# Substitutions in a minibinder against a DtxR-family repressor

The target was an iron (metal) dependent repressor of the DtxR family, from Sharpea.

Target sequence: MEERHLTESEEDYLESVLMITKEKGVCHSVDIVNHLQHRKSSVSVALSKLEEKGYLRKEGRDIILSDAGMKAAMHVYERHLFFKNTLMELGIDENQAEEEACAIEHDISDDTFRRIQARVQELRGEQ

Starting minibinder: HYTREEMYEYVFKFGKAFLLGDEDLDNEFIAAYRMVREEYGEDKADAALSEALKFFRGIDAEELDSEEAIDELASELANKFLDFVEQ

Co-folded model of the target and the binder:
Amino acid sequence: MEERHLTESEEDYLESVLMITKEKGVCHSVDIVNHLQHRKSSVSVALSKLEEKGYLRKEGRDIILSDAGMKAAMHVYERHLFFKNTLMELGIDENQAEEEACAIEHDISDDTFRRIQARVQELRGEQ
Amino acid sequence: HYTREEMYEYVFKFGKAFLLGDEDLDNEFIAAYRMVREEYGEDKADAALSEALKFFRGIDAEELDSEEAIDELASELANKFLDFVEQ
């Protein structure tokens, strides 16, 4: 259910499904293999486990987030995008910003993330 | 508070960028999502996003042969998304 904890790896898989789908319109397991650079067998096992937990389903080759999967993916994706964009604004190159955003996004609480986000937006003169 | 017209602009921009095959849709995507989440709440925004992504699954980009066709489809997406959240 929605209350079950996801590992960092599971969150990365759900985020990958979201990122691929919004860019390509559909997500297949090979897209995840290419995106995360994980072995095909590892991707297959992870997707089956996430399906059993109710975070996604398979329709043929198409991998579709459930509502719970979407919630989890958006949670991680928003943090990722925030940190990546902020690091790039500080002059960090895109590849390094991507790596470091991935490392940060799992390790802070939602409350901490929201406080950081609000403070940064304040300093930029954003709403 | 965001008006329907304000949210429409961002959802339309995302849909059009996707249909044109533009790269790096993150900013349009997150801007539209955050506006809707603020106005209607997280659960509604997540559900509407799920419906919008299903809409993209059904699109055959090769059938889009004019800017008018792209604009009409992006408009259809934006209105369906906003109609969904306003229910």
């Amino acid at each position: 259910m929605e209350e079950r904890h996801l590992t960092e790896s599971e969150e990365d898989y759900l985020e990958s499904v979201l990122m691929i789908t919004k860019e390509k319109g559909v997500c297949h397991s090979v897209d995840i293999v290419n995106h995360l650079q994980h072995r095909k067998s590892s991707v297959s096992v992870a997707l089956s486990k996430l399906e059993e937990k109710g975070y996604l389903r398979k329709e043929g080759r198409d991998i579709i987030l459930s509502d719970a999967g979407m919630k989890a993916a958006m949670h991680v994706y928003e943090r990722h995008l925030f940190f990546k964009n902020t690091l790039m604004e500080l002059g960090i190159d895109e590849n390094q910003a991507e790596e470091e955003a991935c490392a940060i996004e799992h390790d802070i609480s939602d409350d901490t993330f929201r406080r950081i986000q609000a403070r940064v937006q304040e300093l930029r003169g954003e709403q | 508070h965001y008006t329907r017209e304000e949210m429409y602009e961002y959802v339309f921009k995302f849909g059009k960028a996707f249909l044109l095959g533009d790269e790096d849709l993150d900013n349009e995507f997150i801007a539209a999502y955050r506006m809707v989440r603020e106005e209607y709440g997280e659960d509604k925004a997540d559900a509407a996003l799920s419906e919008a992504l299903k809409f993209f699954r059904g699109i055959d980009a090769e059938e889009l042969d004019s800017e008018e066709a792209i604009d009409e489809l992006a408009s259809e997406l934006a209105n369906k998304f906003l109609d969904f959240v306003e229910q």

All structures and binding effects here were computed rather than measured, so however plausible, they remain predictions.

## Helix 2 and its flanking contacts

Step 1 was Arg34→Gln, on binder helix 2, where the arginine formed a salt bridge with target Glu78. With this substitution the predicted affinity rose, and the variant became the parent, the design on which further changes were built. Gln34 hydrogen-bonded to the same glutamate, and binder Asn27 gained a hydrogen bond to target Asn85. Binder Arg37 already paired with Glu78, so a neutral donor may have served better than another positive charge crowded beside it.

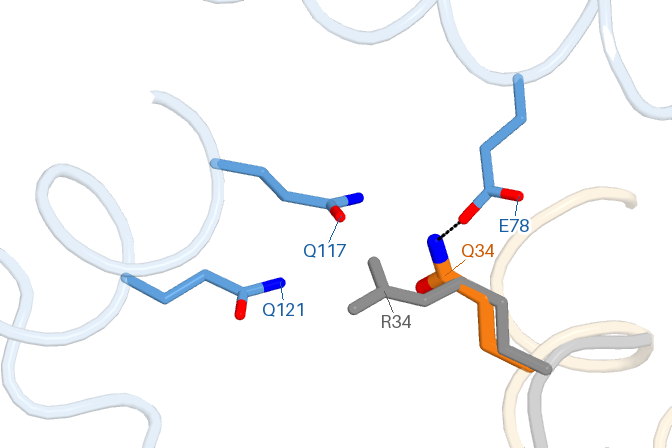
Arg34→Gln with the old side chain in gray, the new one in orange, and target Glu78, Gln117 and Gln121 in blue. In every panel, a dashed line is a polar contact in that particular model; the description keeps to bonds found in a majority of the models.

Step 2 combined Leu25→Met on helix 2 with Arg57→Lys on helix 3. Leu25 lay against target Lys22 and Glu23, while Arg57 formed salt bridges with target Glu59 and Asp62 and rested on Ile64. Carrying both, the binder was predicted to attach far less firmly, and the pair was dropped. No reliable bound arrangement emerged. Lysine may span neighboring carboxylates less well than arginine does, but the methionine could also have been responsible.

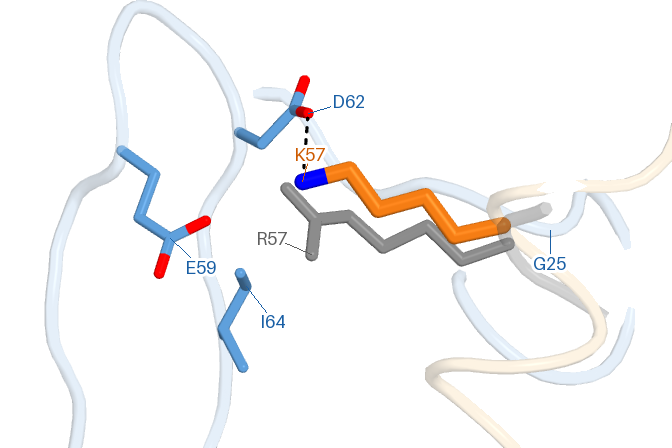
Arg57→Lys with target Gly25, Glu59, Asp62 and Ile64.

Step 3 was Asp26→Gly, on helix 2. The aspartate made a salt bridge with target Lys22, hydrogen-bonded to Tyr77 and touched Leu81, though it also sat near the like charge of target Glu23. After the substitution, the modelled binder held on more loosely than the parent, which stayed in place. The variant docked differently, with Gly26 only grazing target Met70. The aspartate's polar contacts probably helped set the binder's orientation.

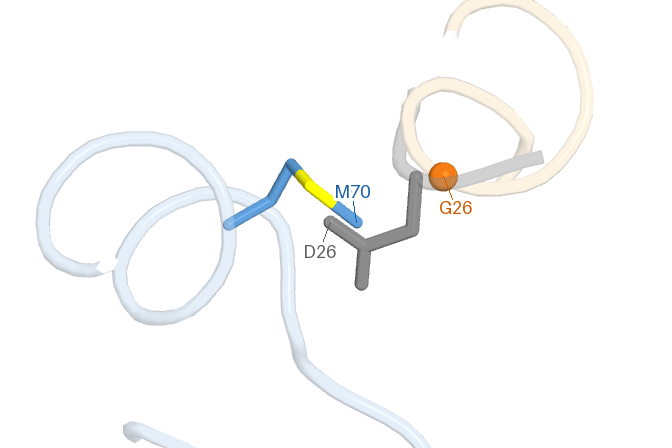
Asp26→Gly with target Met70, the old binder superimposed on the new pose.

Step 4 paired Phe18→Tyr on helix 1 with Phe56→Leu on helix 3. Phe18 lay along the target from Lys22 to Gly25, and Phe56 just brushed Gly25. Computed scoring placed the pair below the parent, so it was not kept. Tyr18 hydrogen-bonded to the backbone of target Gly25 and still touched Lys22, but no longer Glu23 or Lys24, and Leu56 made no lasting contact. The new hydrogen bond apparently did not cover the cost, which could have come from either position.

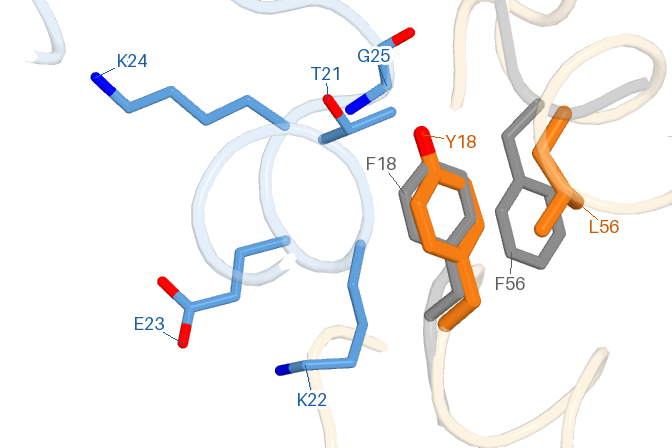
Phe18→Tyr and Phe56→Leu with the target stretch from Thr21 to Gly25.

Step 5 made Asp26→Asn and Arg57→Met, at the binder residues that paired with target Lys22 and with target Glu59 and Asp62, respectively. The predicted verdict on binding was strongly unfavorable, and the parent was retained. The variant could not be placed on the target with confidence. Both replacements were roughly similar in size to the originals but uncharged, which suggested that the salt bridges mattered, without showing which mattered more.

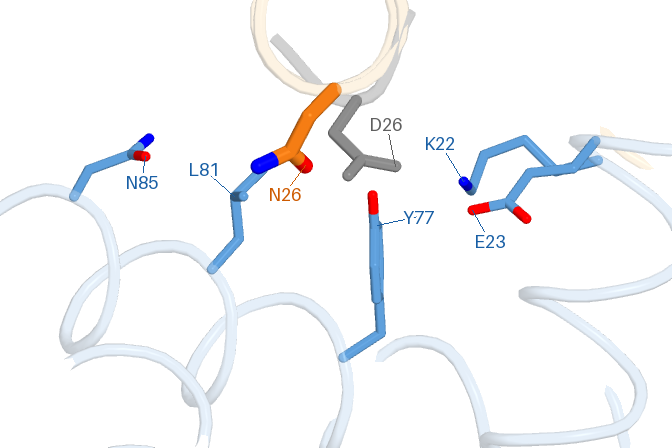
Asp26→Asn, with the variant superimposed on the parent's pose, among target Lys22, Glu23, Tyr77, Leu81 and Asn85.

## The surface around target Lys22, Met70 and Met74

Step 6 was Phe29→His, on helix 2, where the phenyl ring sat against target Lys22, Met74 and Tyr77. The model estimated that this greatly diminished binding, and it was discarded. There was no dependable complex to inspect. A methionine, a tyrosine ring and the hydrocarbon stem of a lysine make a largely nonpolar surface, and the smaller, more polar histidine probably gained too little there to pay for shedding its water.

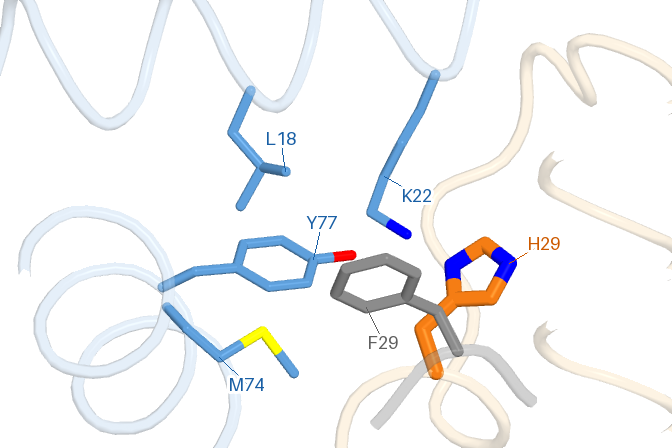
Phe29→His with target Leu18, Lys22, Met74 and Tyr77.

Step 7 combined Phe29→Arg, at that same site, with Phe56→Arg, at the ring that skimmed target Gly25. With these substitutions the predicted affinity fell sharply, and neither was carried forward. Again no convincing pose was found. Burying a charge at position 29 would plausibly be costly, in line with the histidine result, although the change at position 56 may have contributed.

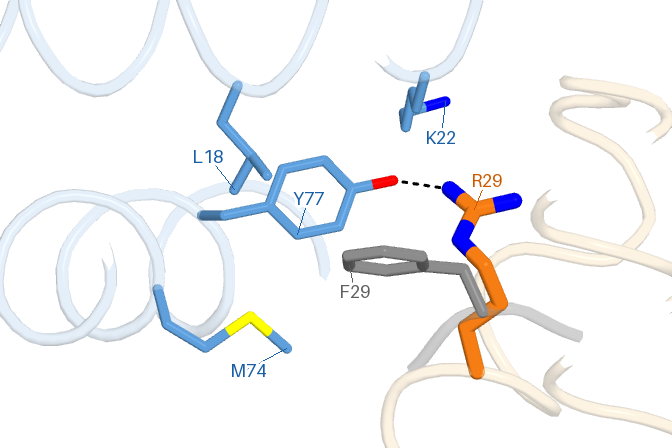
Phe29→Arg with target Leu18, Lys22, Met74 and Tyr77.

Step 8 was Leu53→Phe, on helix 3, where the leucine touched target Thr21. Carrying it, the binder was expected to attach more firmly, and this became the new parent. Phe53 kept Thr21 and also reached target Leu18, Lys22 and Met70, while binder Asp46 regained a contact with Met70 that had lapsed in step 1. The larger, flat side chain likely filled nonpolar space that leucine had left open.

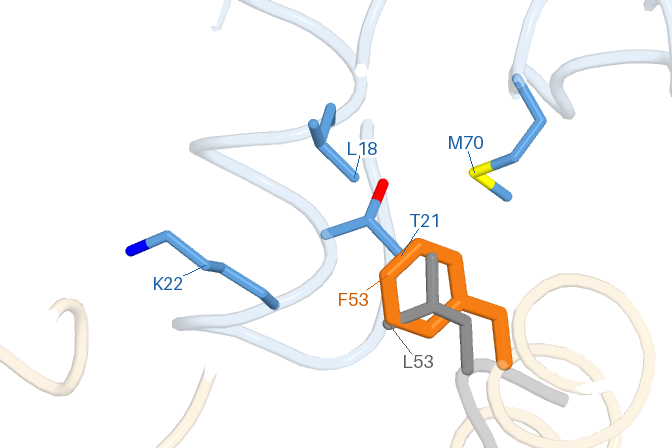
Leu53→Phe with target Leu18, Thr21, Lys22 and Met70.

## The binder's loop and helix 3

Step 9 was Glu23→Lys, in the binder loop before helix 2, where the glutamate had no persistent target contact. After this charge reversal, the modelled binder held on about as tightly as the parent, so the glutamate stayed. Lys23 found no steady partner either. Elsewhere, binder Phe14 came against target Lys22, and binder Leu25 lost touch with the target's own Glu23. The loop position probably faced solvent, where the sign of its charge mattered little.

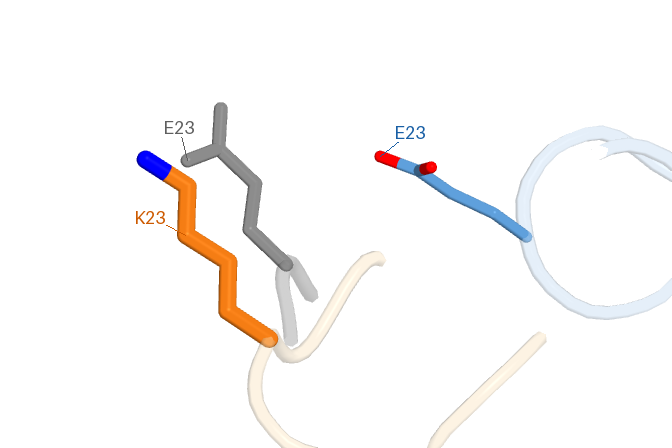
Binder Glu23→Lys shown with the target's Glu23.

Step 10 was Lys54→Tyr, at a helix 3 position with no stable target contact in the parent. Computed scoring put it far below the parent, and it was rejected. No trustworthy docking remained, and the parent's contacts did not explain why. A bulky ring beside Phe53 might have obstructed the approach of helix 3, but that was only a guess.

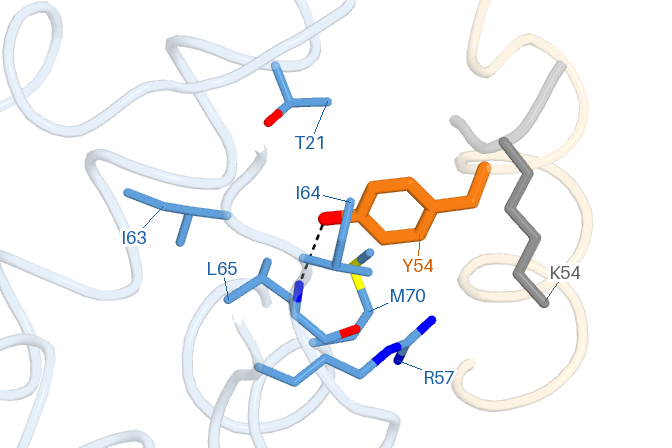
Lys54→Tyr with target Thr21, Arg57, Ile63, Ile64, Leu65 and Met70.

Step 11 joined Glu23→Ile, at the noncontacting loop position, with Phe53→Leu, at the ring lying against target Leu18, Thr21, Lys22 and Met70. The computed verdict on binding was heavily unfavorable, and the parent stood. Leu53 touched only Thr21, and Ile23 engaged nothing consistently. The lost packing fitted the lesson of step 8, but this drop was larger than that gain, so a hydrophobic residue in the loop may have added a penalty.

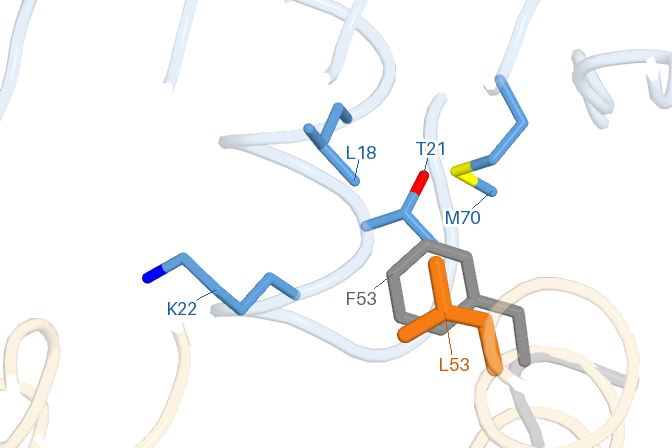
Phe53→Leu with target Leu18, Thr21, Lys22 and Met70.

## The edge near target Gly25

Step 12 was Phe56→Ser, at the helix 3 ring that made only glancing contact with target Gly25. The model estimated a large loss of binding, and Phe56 was retained. Ser56 still grazed Gly25, but binder Phe18 came away from target Glu23, Lys24 and Gly25. Phe56 thus seemed to act indirectly, perhaps by supporting the binder's own structure at this edge. That would also fit steps 4 and 7, where it was replaced alongside another residue.

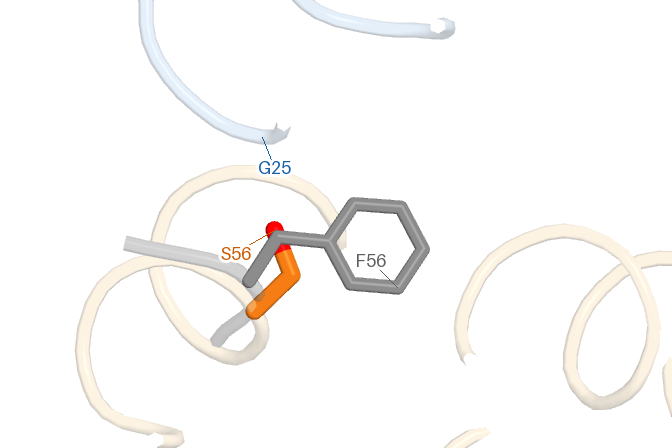
Phe56→Ser with target Gly25.

Step 13 made Tyr10→Ala and Phe18→Gln, both on helix 1. Tyr10 had no regular contact with the target, while Phe18 covered target Lys22 through Gly25. With the pair, the predicted affinity rose, and both passed into the parent. Ala10 made no steady contact, Gln18 only skimmed target Thr21 through Gly25, and binder Arg57 gained packing against target Val26. Glutamine may have suited this charged edge better than an aromatic ring, but the contacts gave no clear explanation, and neither substitution was tested alone.

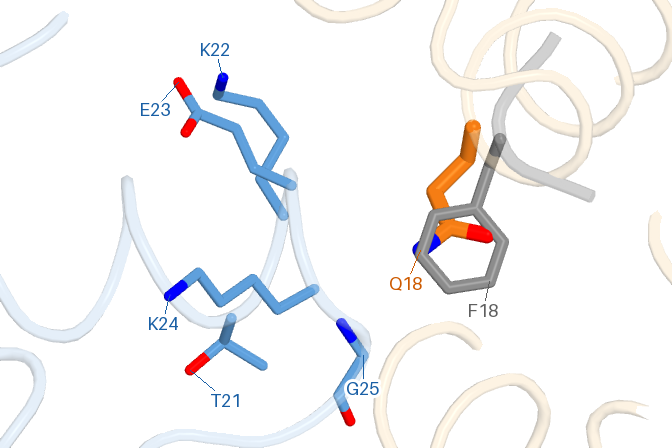
Phe18→Gln with target Thr21, Lys22, Glu23, Lys24 and Gly25.

## Along the target helix from Asp67 to Leu81

Step 14 tried Asp26→Gly in the updated parent, where the aspartate still engaged target Lys22, Tyr77 and Leu81. Carrying glycine, the binder was predicted to attach much less firmly, and the variant was set aside. Gly26 hardly reached those residues, binder Ile30 lost target Tyr77, and binder Arg57 lost its salt bridge to target Glu59. Glycine removed the polar anchor and may also have loosened helix 2, with effects extending across the interface.

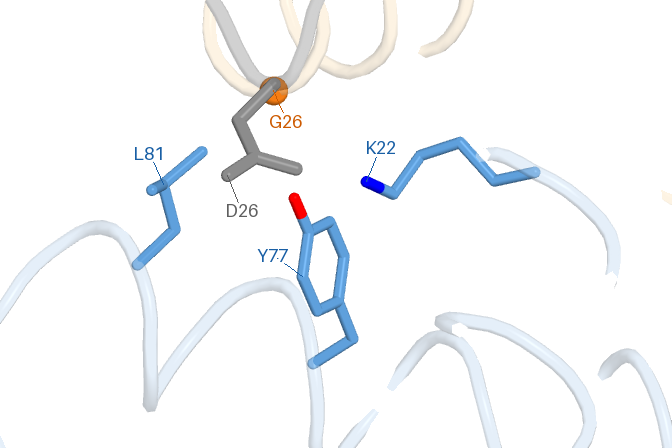
Asp26→Gly with target Lys22, Tyr77 and Leu81.

Step 15 combined the same Asp26→Gly with Ile30→Val, one helical turn along, where the isoleucine rested on target Tyr77, Glu78 and Leu81. After both, the modelled binder held on far more loosely than the parent, which was kept. Gly26 again made only faint contact, Val30 no longer reached Glu78, and binder Arg57 let go of target Asp62, although binder Phe29 picked up target Leu18. Given step 14, the glycine could account for the loss, leaving the effect of valine unclear.

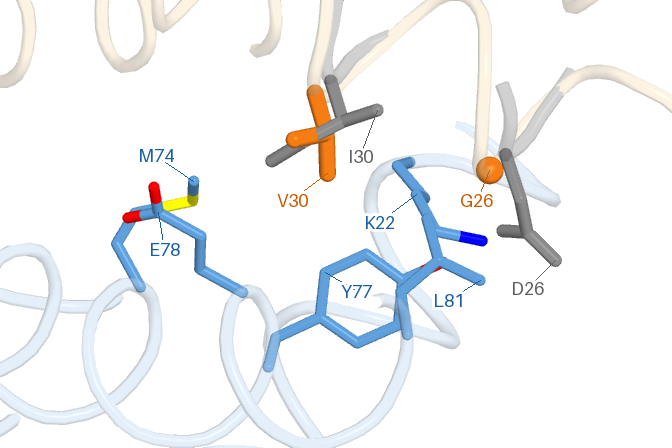
Ile30→Val and Asp26→Gly with target Lys22, Met74, Tyr77, Glu78 and Leu81.

Step 16 was Asp46→Ala, on helix 3, where the aspartate leaned on target Met70. Computed scoring placed it about level with the parent, and it was not adopted. Ala46 touched target Met70 and Lys71. Binder Asp43 took over the Lys71 salt bridge from binder Glu42, and binder Ser50 hydrogen-bonded to target Asp67, but Glu42 lost target His75 and Arg57 lost target Glu59. The gains and losses appeared to cancel.

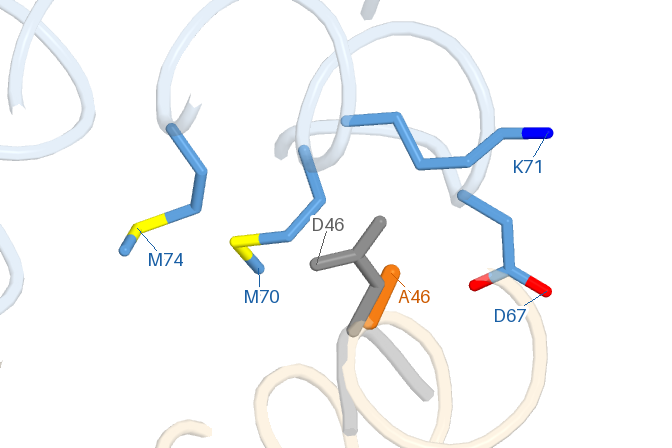
Asp46→Ala with target Asp67, Met70, Lys71 and Met74.

## The whole interface

The best design came from step 13 and carried Tyr10→Ala, Phe18→Gln, Arg34→Gln and Leu53→Phe. It was predicted to bind far better than the starting design, with a confidently modelled interface.

Final sequence: HYTREEMYEAVFKFGKAQLLGDEDLDNEFIAAYQMVREEYGEDKADAALSEAFKFFRGIDAEELDSEEAIDELASELANKFLDFVEQ

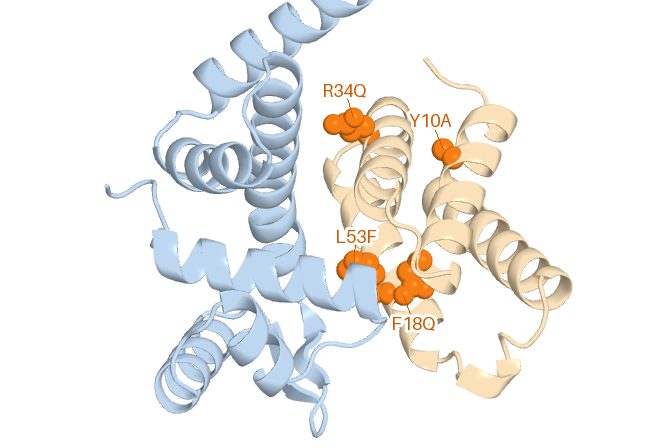
The final complex, with the target in pale blue, the binder in pale orange and the side chains that differ from the start as orange spheres.

The predictions favored a nonpolar center built from binder helices 2 and 3: Phe29 against target Lys22, Met74 and Tyr77, and phenylalanine rather than leucine at position 53, reaching target Leu18 and Met70. Binder Leu25, Ile30, Tyr33 and Leu49 completed the packing, though none was tested alone.

Around that center they favored matched polar groups: binder Asp26 for target Lys22 and Tyr77, and a neutral Gln34 beside Arg37 for target Glu78. Binder Arg57 appeared suited to target Glu59 and Asp62, although it was only changed in pairs. Lysine at binder position 23 and alanine at 46 were tolerated, and Gln18 was favored together with Ala10.

The changes to avoid in the binder, by these predictions, were glycine at 26, polar or charged residues at 29, tyrosine at 54 and loss of the ring at 56. The last two showed that a residue with little direct target contact was not necessarily free to change.